Designing a minibinder against a HicB-like antitoxin

A phenylalanine on one of the target's β-strands lies in the middle of this binding site, with a tyrosine and an acidic loop nearby. The target is a HicB-like antitoxin domain-containing protein from Lactobacillaceae, and the starting design is a 69-residue minibinder that meets it with helices 1 and 3.

Target sequence: MTIVTYPIILHPETIGGYSVEVPDIAGGSWTQGETVGEAIAMAQDLIGTVLQNEEEFPEPTPITNLELREDDFSAFANVDLGEFRKTHATTDQPET

Starting design: NLDLSPEEALRRIYRALRKLNQAKTKEEAKEAFEEFQRYFNEYYEYLPEGEKEDAEDLYNIARFFYSML

Co-folded model of the target and the binder:
């Protein structure tokens, strides 16, 4: 069981929904969601997708070091890579 | 009771969570979490359903962050 945890930044959009920054993944990555829950899920999916086949993981930025705009907030995105691989590997992972 | 739009009410809740995210001491974290709870308790019942779901998720984020201290 391999659980990775990264801070993410949620930015509420004036037209609705949230843009999400994941500063430690792929040198800074972005996703979005219509709700807080969906935005977190989309960030978890991004993290899992980038990291699922990696042996080394980037060091998370301390959450207190993040730059937050006035209405931004942060959360932790936890990803169980074992579970992520299981649910996303059925098409590309033949048995030996 | 307050004459705020749902967006403004959520903004106050976001700002309280941001203070918690930035807290450096247990005392700062406690103050921020209490402020968050106060705004949540004040506004939650008056939020539209979609905003209620978001507020619930914000509460879980705040509790998780606070529990780490």
């Amino acid at each position: 069981m391999t659980i990775v945890t990264y801070p993410i930044i949620l930015h509420p959009e004036t037209i609705g929904g949230y843009s999400v920054e994941v500063p430690d993944i792929a040198g800074g990555s972005w996703t979005q969601g219509e709700t807080v829950g969906e935005a977190i899920a989309m960030a978890q999916d991004l993290i899992g997708t980038v990291l699922q086949n990696e042996e080394e993981f980037p060091e998370p930025t301390p959450i207190t070091n993040l730059e937050l705009r006035e209405d931004d907030f942060s959360a932790f995105a936890n990803v169980d890579l074992g579970e992520f691989r299981k649910t996303h590997a059925t098409t590309d992972q033949p048995e030996t | 009771n307050l004459d705020l739009s749902p967006e403004e009410a959520l903004r106050r809740i976001y700002r309280a969570l941001r203070k918690l995210n930035q807290a450096k001491t247990k005392e700062e974290a406690k103050e921020a979490f209490e402020e968050f709870q106060r705004y949540f308790n004040e506004y939650y019942e008056y939020l539209p359903e979609g905003e209620k779901e978001d507020a619930e998720d914000l509460y879980n984020i705040a509790r998780f962050f606070y529990s780490m201290l």

All structures and changes in binding described here come from computer prediction, not from measurement. Each round mutates the template, meaning the best design so far, and mutations are always in the binder.

Round 1. L58R+I61Y changes two helix 3 residues: L58 rests on target F73, and I61 on target A75. Claim: the variant and the template are predicted to bind about equally. True or false?

Prediction: False; the variant binds far worse and cannot be placed reliably on the target. A charge and a bulky ring probably fit poorly into this nonpolar patch, though their effects cannot be separated.

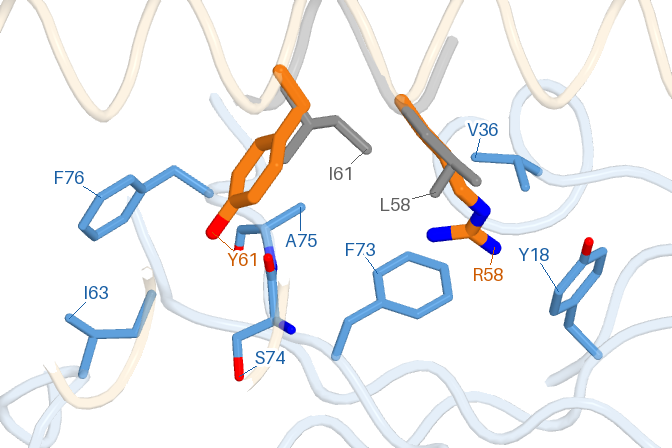
L58R+I61Y overlaid on the template's pose, with old side chains gray, new ones orange, and target Y18, V36, I63, F73, S74, A75 and F76 blue. Throughout, dashed lines are the polar contacts of just the one model drawn; the text counts only contacts that most of the models share.

Round 2. Y14N replaces a helix 1 tyrosine that lies against target P12, Y18 and F73 and hydrogen-bonds to that Y18. Is the variant expected to improve on the template?

Prediction: No, it is a large step backward, and no dependable binding pose emerges. Asparagine can form hydrogen bonds, but it is probably too small to cover the surface that the ring spans.

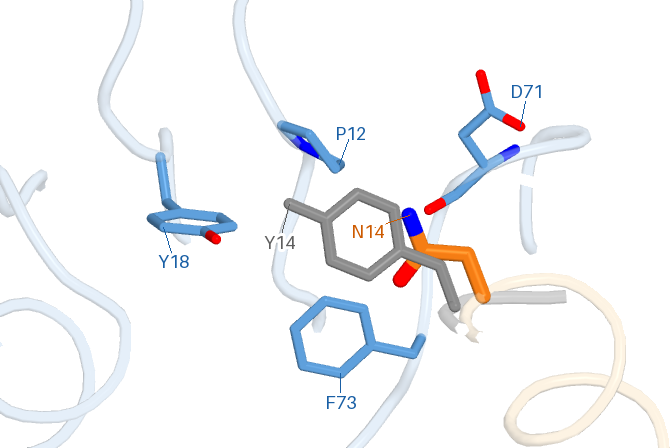
Y14N overlaid on the template's pose, beside target P12, Y18, D71 and F73.

Round 3. Q37E puts a negative charge on helix 2, at a position with no lasting target contact. What is it likely to do to binding?

Prediction: Likely enhance it, and Q37E joins the template. The glutamate also stays off the target. Elsewhere, binder R18 gains contact with target D72, while binder Y14 loses its packing and hydrogen bond with target Y18. These shifts do not readily explain the gain.

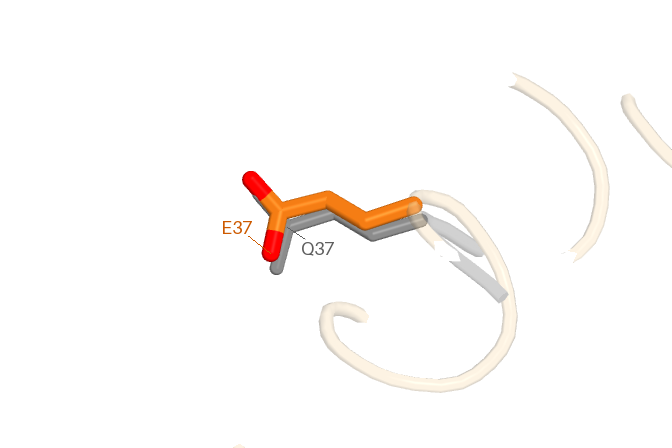
Q37E, with no target residue near enough to draw.

Round 4. N21I removes a helix 1 asparagine that sits against target S74 and hydrogen-bonds to both its backbone and its side chain. How does the variant fare compared with the template?

Prediction: It fares far worse. Isoleucine touches target F73 and S74, and binder F65 reaches target A75, but binder R18 and D54 lose contact with target D72 and T35, respectively. The likely cost is that a nonpolar side chain cannot replace the amide's hydrogen bonds to the strand.

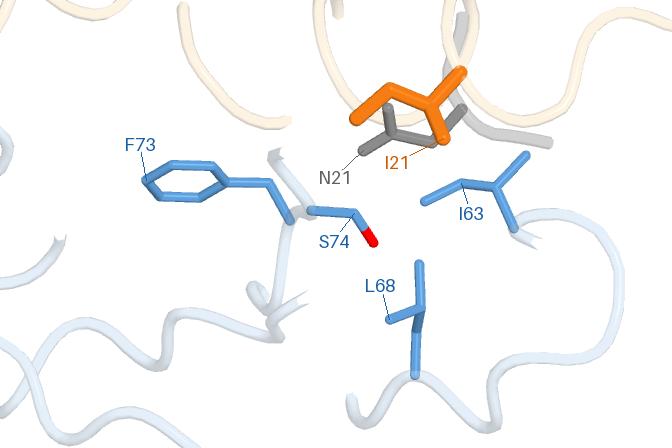
N21I beside target I63, L68, F73 and S74.

Round 5. R15V+L17Q alters helix 1, where R15 forms salt bridges with target E70 and D71 and L17 leans on target F73. Claim: predicted binding stays about the same. True or false?

Prediction: False; the variant binds far worse. Valine makes no lasting target contact, while glutamine still meets target F73. Both the lost charge pairing and a polar amide against the ring could contribute.

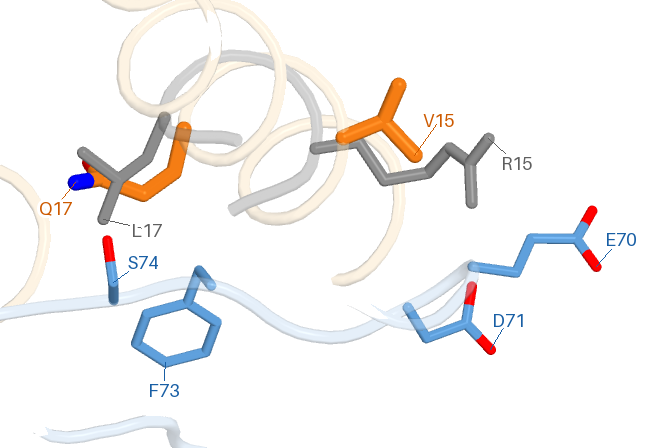
R15V+L17Q with target E70, D71, F73 and S74.

Round 6. D57H replaces a helix 3 aspartate that touches target V36 and hydrogen-bonds to the backbone of target G37. Is this predicted to be an improvement?

Prediction: No, a step backward. Histidine touches both residues, but the hydrogen bond disappears. Backbone NH groups near the start of a helix favor a carboxylate partner, which may be why aspartate suits this spot.

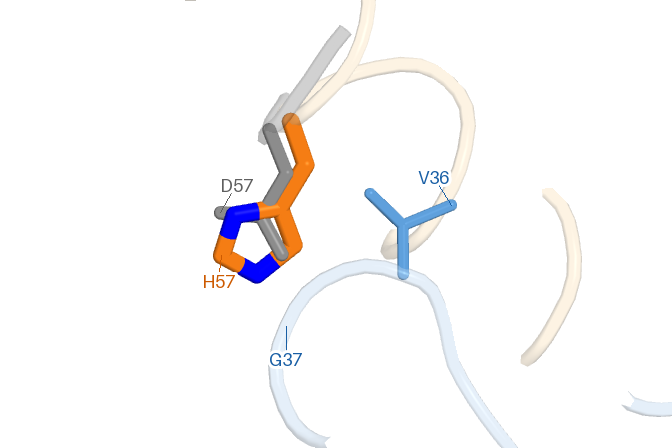
D57H next to target V36 and G37.

Round 7. L17S puts a small polar residue in place of the helix 1 leucine that contacts target F73. What is its likely effect on binding?

Prediction: Likely a sharp decline, with the variant finding no convincing position on the target. This mutation isolates position 17 and suggests that target F73 needs a substantial nonpolar neighbor there.

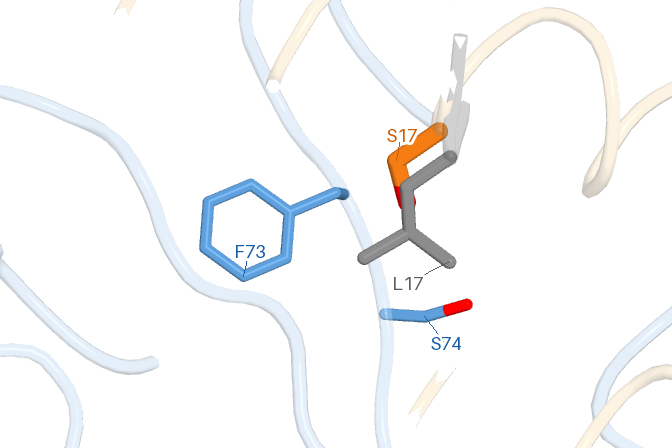
L17S overlaid on the template's pose, near target F73 and S74.

Round 8. L10K changes a helix 1 leucine that only grazes target Y18. How does the variant compare with the template?

Prediction: It fares worse. Lysine finds no steady partner on the target. Binder Y14 regains target Y18 and binder R15 settles against target E70, but the hydrogen bonds from binder R18 to the target L68 backbone and from binder N21 to the target S74 side chain are lost. The leucine may help position helix 1.

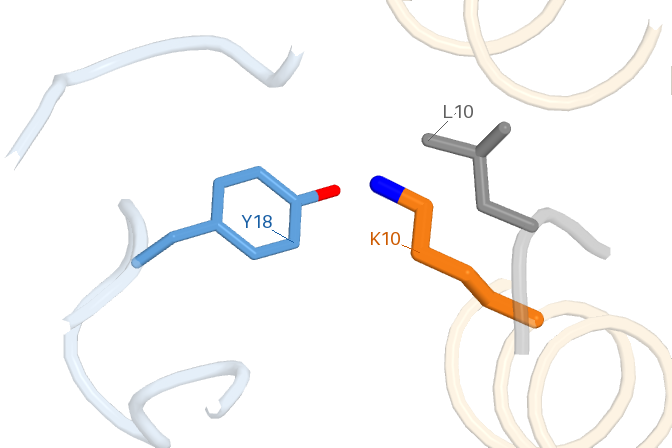
L10K near target Y18.

Round 9. F65L shrinks a helix 3 side chain that lies against target I63 and F76. Claim: the two designs have about equal predicted binding. True or false?

Prediction: False; the variant binds worse. Leucine keeps target F76 but loses I63, although binder N21 picks up target L68. The larger, flat ring probably bridges this hydrophobic patch better.

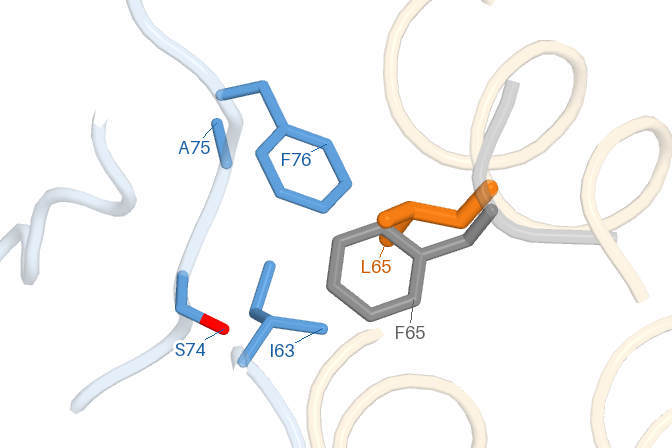
F65L with target I63, S74, A75 and F76.

Round 10. L17M+N21T changes the leucine on target F73 and the asparagine that hydrogen-bonds to target S74. Should the variant be expected to improve on the template?

Prediction: No, it falls far behind. Methionine and threonine still touch those partners, but the hydrogen bonds to S74 vanish and, among other shifts, binder I61 leaves target A75. Threonine may be too short to bond as asparagine does, consistent with round 4, though methionine may share the blame.

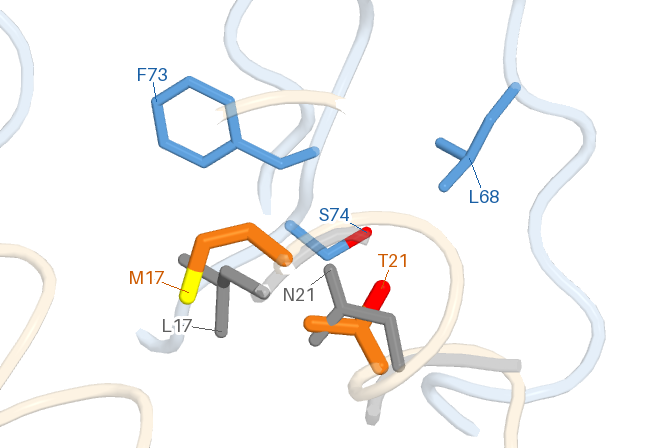
L17M+N21T beside target L68, F73 and S74.

Round 11. D54F replaces a helix 3 aspartate that nestles among target Y18, T35 and V36, hydrogen-bonding to Y18 and the V36 backbone. What is this likely to do to binding?

Prediction: Likely diminish it greatly; the modelled complex has no trustworthy arrangement. Phenylalanine cannot supply those hydrogen bonds and probably crowds the polar niche.

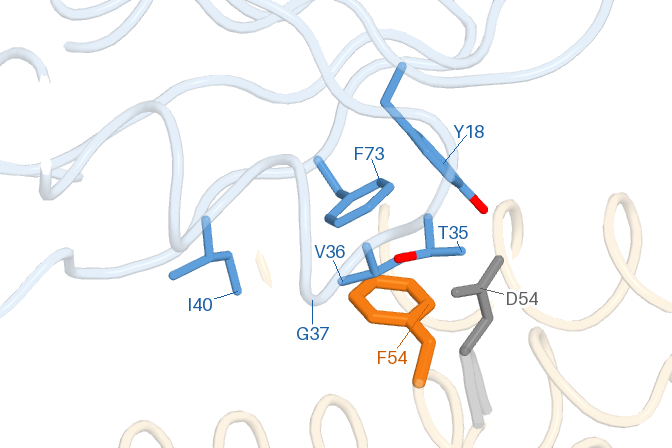
D54F overlaid on the template's pose, among target Y18, T35, V36, G37, I40 and F73.

Round 12. G50K adds a long, positive side chain early in helix 3, where glycine has no regular contact with the target. How does the variant fare against the template?

Prediction: It fares better, and G50K is carried forward with Q37E. Lysine just brushes target E34 and T35. Attraction to that glutamate may help, as may a steadier helix once the flexible glycine is gone.

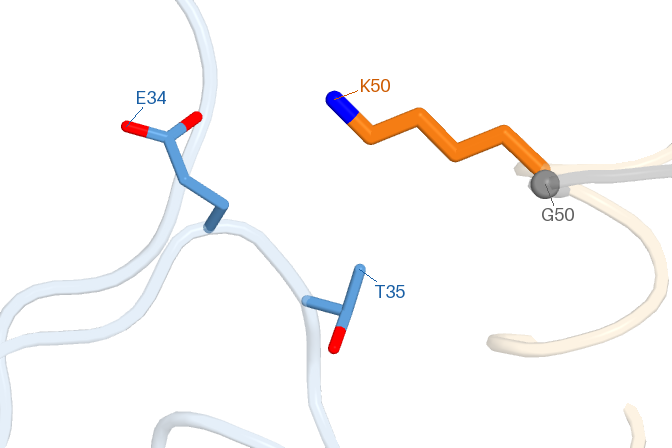
G50K near target E34 and T35.

Round 13. N21I returns on the updated template, whose asparagine still touches and hydrogen-bonds to target S74. Claim: here, predicted binding is about equal. True or false?

Prediction: False; the variant again binds far worse. Isoleucine contacts target F73 and S74 without hydrogen bonds. Gains elsewhere, including a salt bridge from binder R11 to target D71, apparently do not compensate.

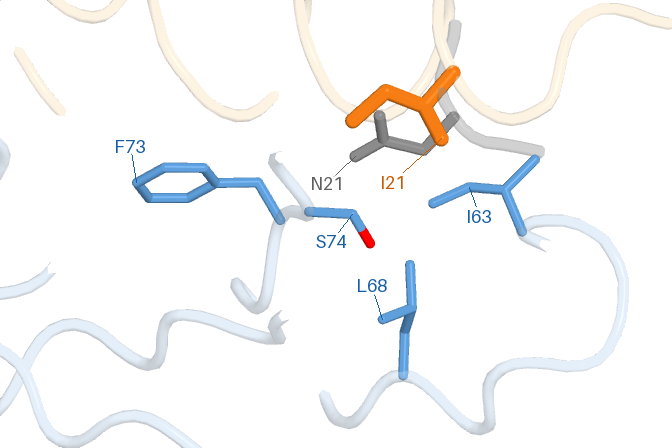
N21I with target I63, L68, F73 and S74.

Round 14. F64A strips away a helix 3 ring that rests on target F76. Is the variant predicted to beat the template?

Prediction: No, the two are roughly equal, and the template stays. Alanine loses the contact, while binder R18 gains one with target D71. The ring may be dispensable because binder F65 and M68 still cover target F76.

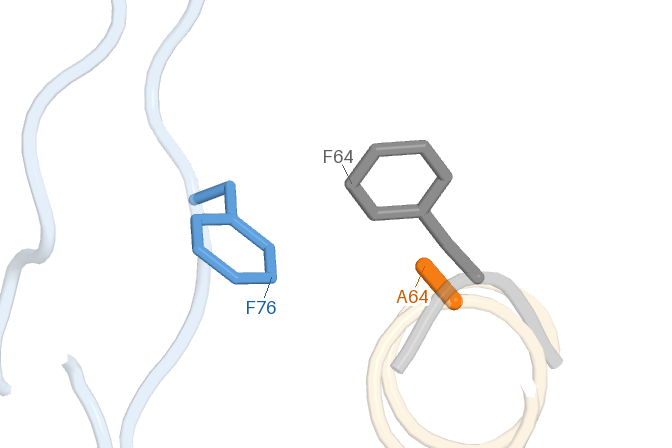
F64A beside target F76.

Round 15. E45D shortens an acidic helix 2 residue that has no persistent target contact. What is it likely to do to binding?

Prediction: Likely nothing much, and it is not kept. Aspartate preserves the charge and also stays off the target, so the interface presumably feels little change.

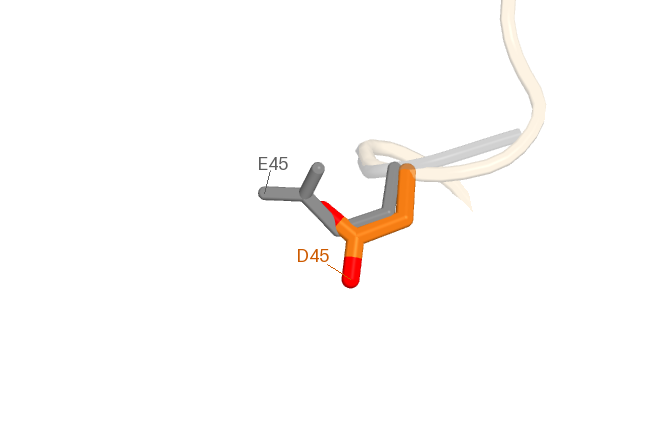
E45D, with no target residue close enough to show.

Round 16. N21I+P48S replaces the asparagine bonded to target S74 together with a loop proline that has no steady target contact. How does this pair fare compared with the template?

Prediction: It fares worse. Serine stays off the target, and isoleucine again meets target F73 and S74 without hydrogen bonds, the likely cause. Binder M68 also loses target F76. The drop is milder than for N21I alone, but the contacts do not establish why.

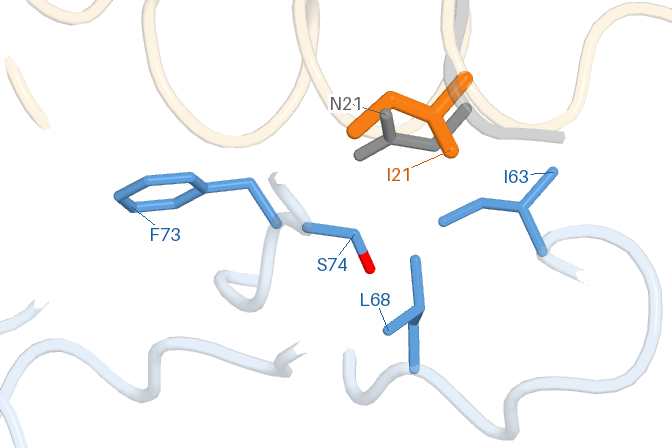
N21I near target I63, L68, F73 and S74.

Round 17. E56R reverses a charge on helix 3, at a position that does not steadily touch the target. Claim: variant and template are expected to bind about equally. True or false?

Prediction: True, about equally, so the template is unchanged. Arginine makes no lasting contact either, which suggests that this position tolerates either charge.

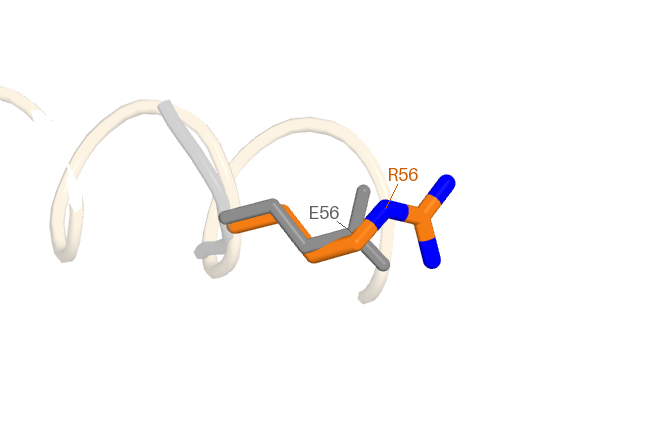
E56R, with no target residue within drawing range.

Round 18. L58A+L69Q trims the helix 3 leucine on target F73 and replaces the C-terminal leucine, which has no steady target contact. Is the variant predicted to be an improvement?

Prediction: Yes, and both mutations enter the template. Neither new residue holds a target contact. Binder Y14 leaves target D71 and regains its packing and hydrogen bond with target Y18, while binder R11 settles against target D71. Binder N21 loses its bond to the target S74 side chain but keeps the backbone bond. A smaller residue at 58 may let helix 1 seat differently, which would fit round 1, but neither mutation can be credited alone.

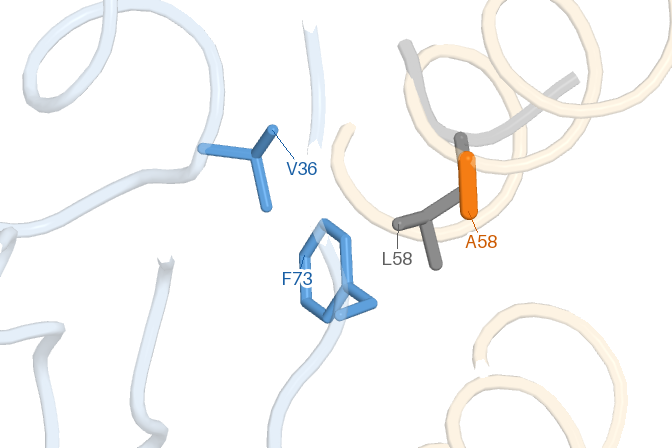
L58A with target V36 and F73.

The best design overall is Q37E+G50K+L58A+L69Q. It is predicted to bind far better than the starting design, and its interface is modelled with confidence.

Final design: NLDLSPEEALRRIYRALRKLNQAKTKEEAKEAFEEFERYFNEYYEYLPEKEKEDAEDAYNIARFFYSMQ

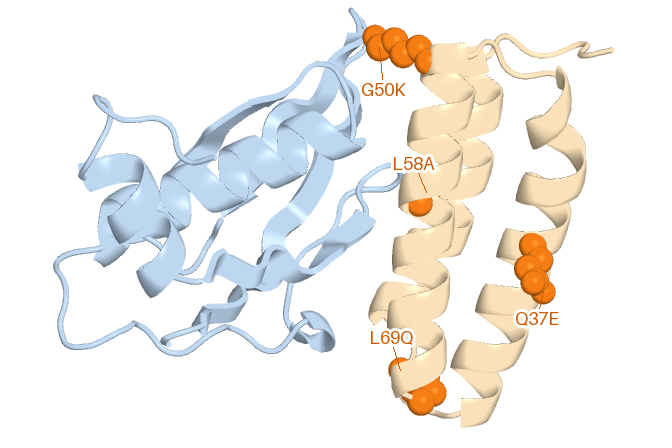
The final complex, with the target pale blue, the binder pale orange, and side chains that differ from the start as orange spheres.

Against this target, the predictions favor a nonpolar center with well-placed polar groups around it. On the binder, that means an aromatic Y14 across target P12, Y18 and F73, a hydrophobic L17 on target F73, and an aromatic F65 spanning target I63 and F76. Binder I61 and M68 extend this surface, though neither is tested alone. Binder F64 appears dispensable, and alanine is enough at position 58, at least alongside L69Q.

Around that center, the predictions favor asparagine at binder position 21 to bond with the target S74 backbone, and aspartates at 54 and 57 for target Y18 and the V36 and G37 backbone. Binder R11, R15 and R18 complement the target's acidic E70 to D72 loop, although no round isolates their contributions. Binder E37 and K50 are favored despite little or no direct contact. The predictions argue against trading these hydrogen-bonding side chains for hydrophobic or bulky ones, shrinking binder Y14, L17 or F65, putting lysine at position 10, or bringing charge and bulk together into positions 58 and 61.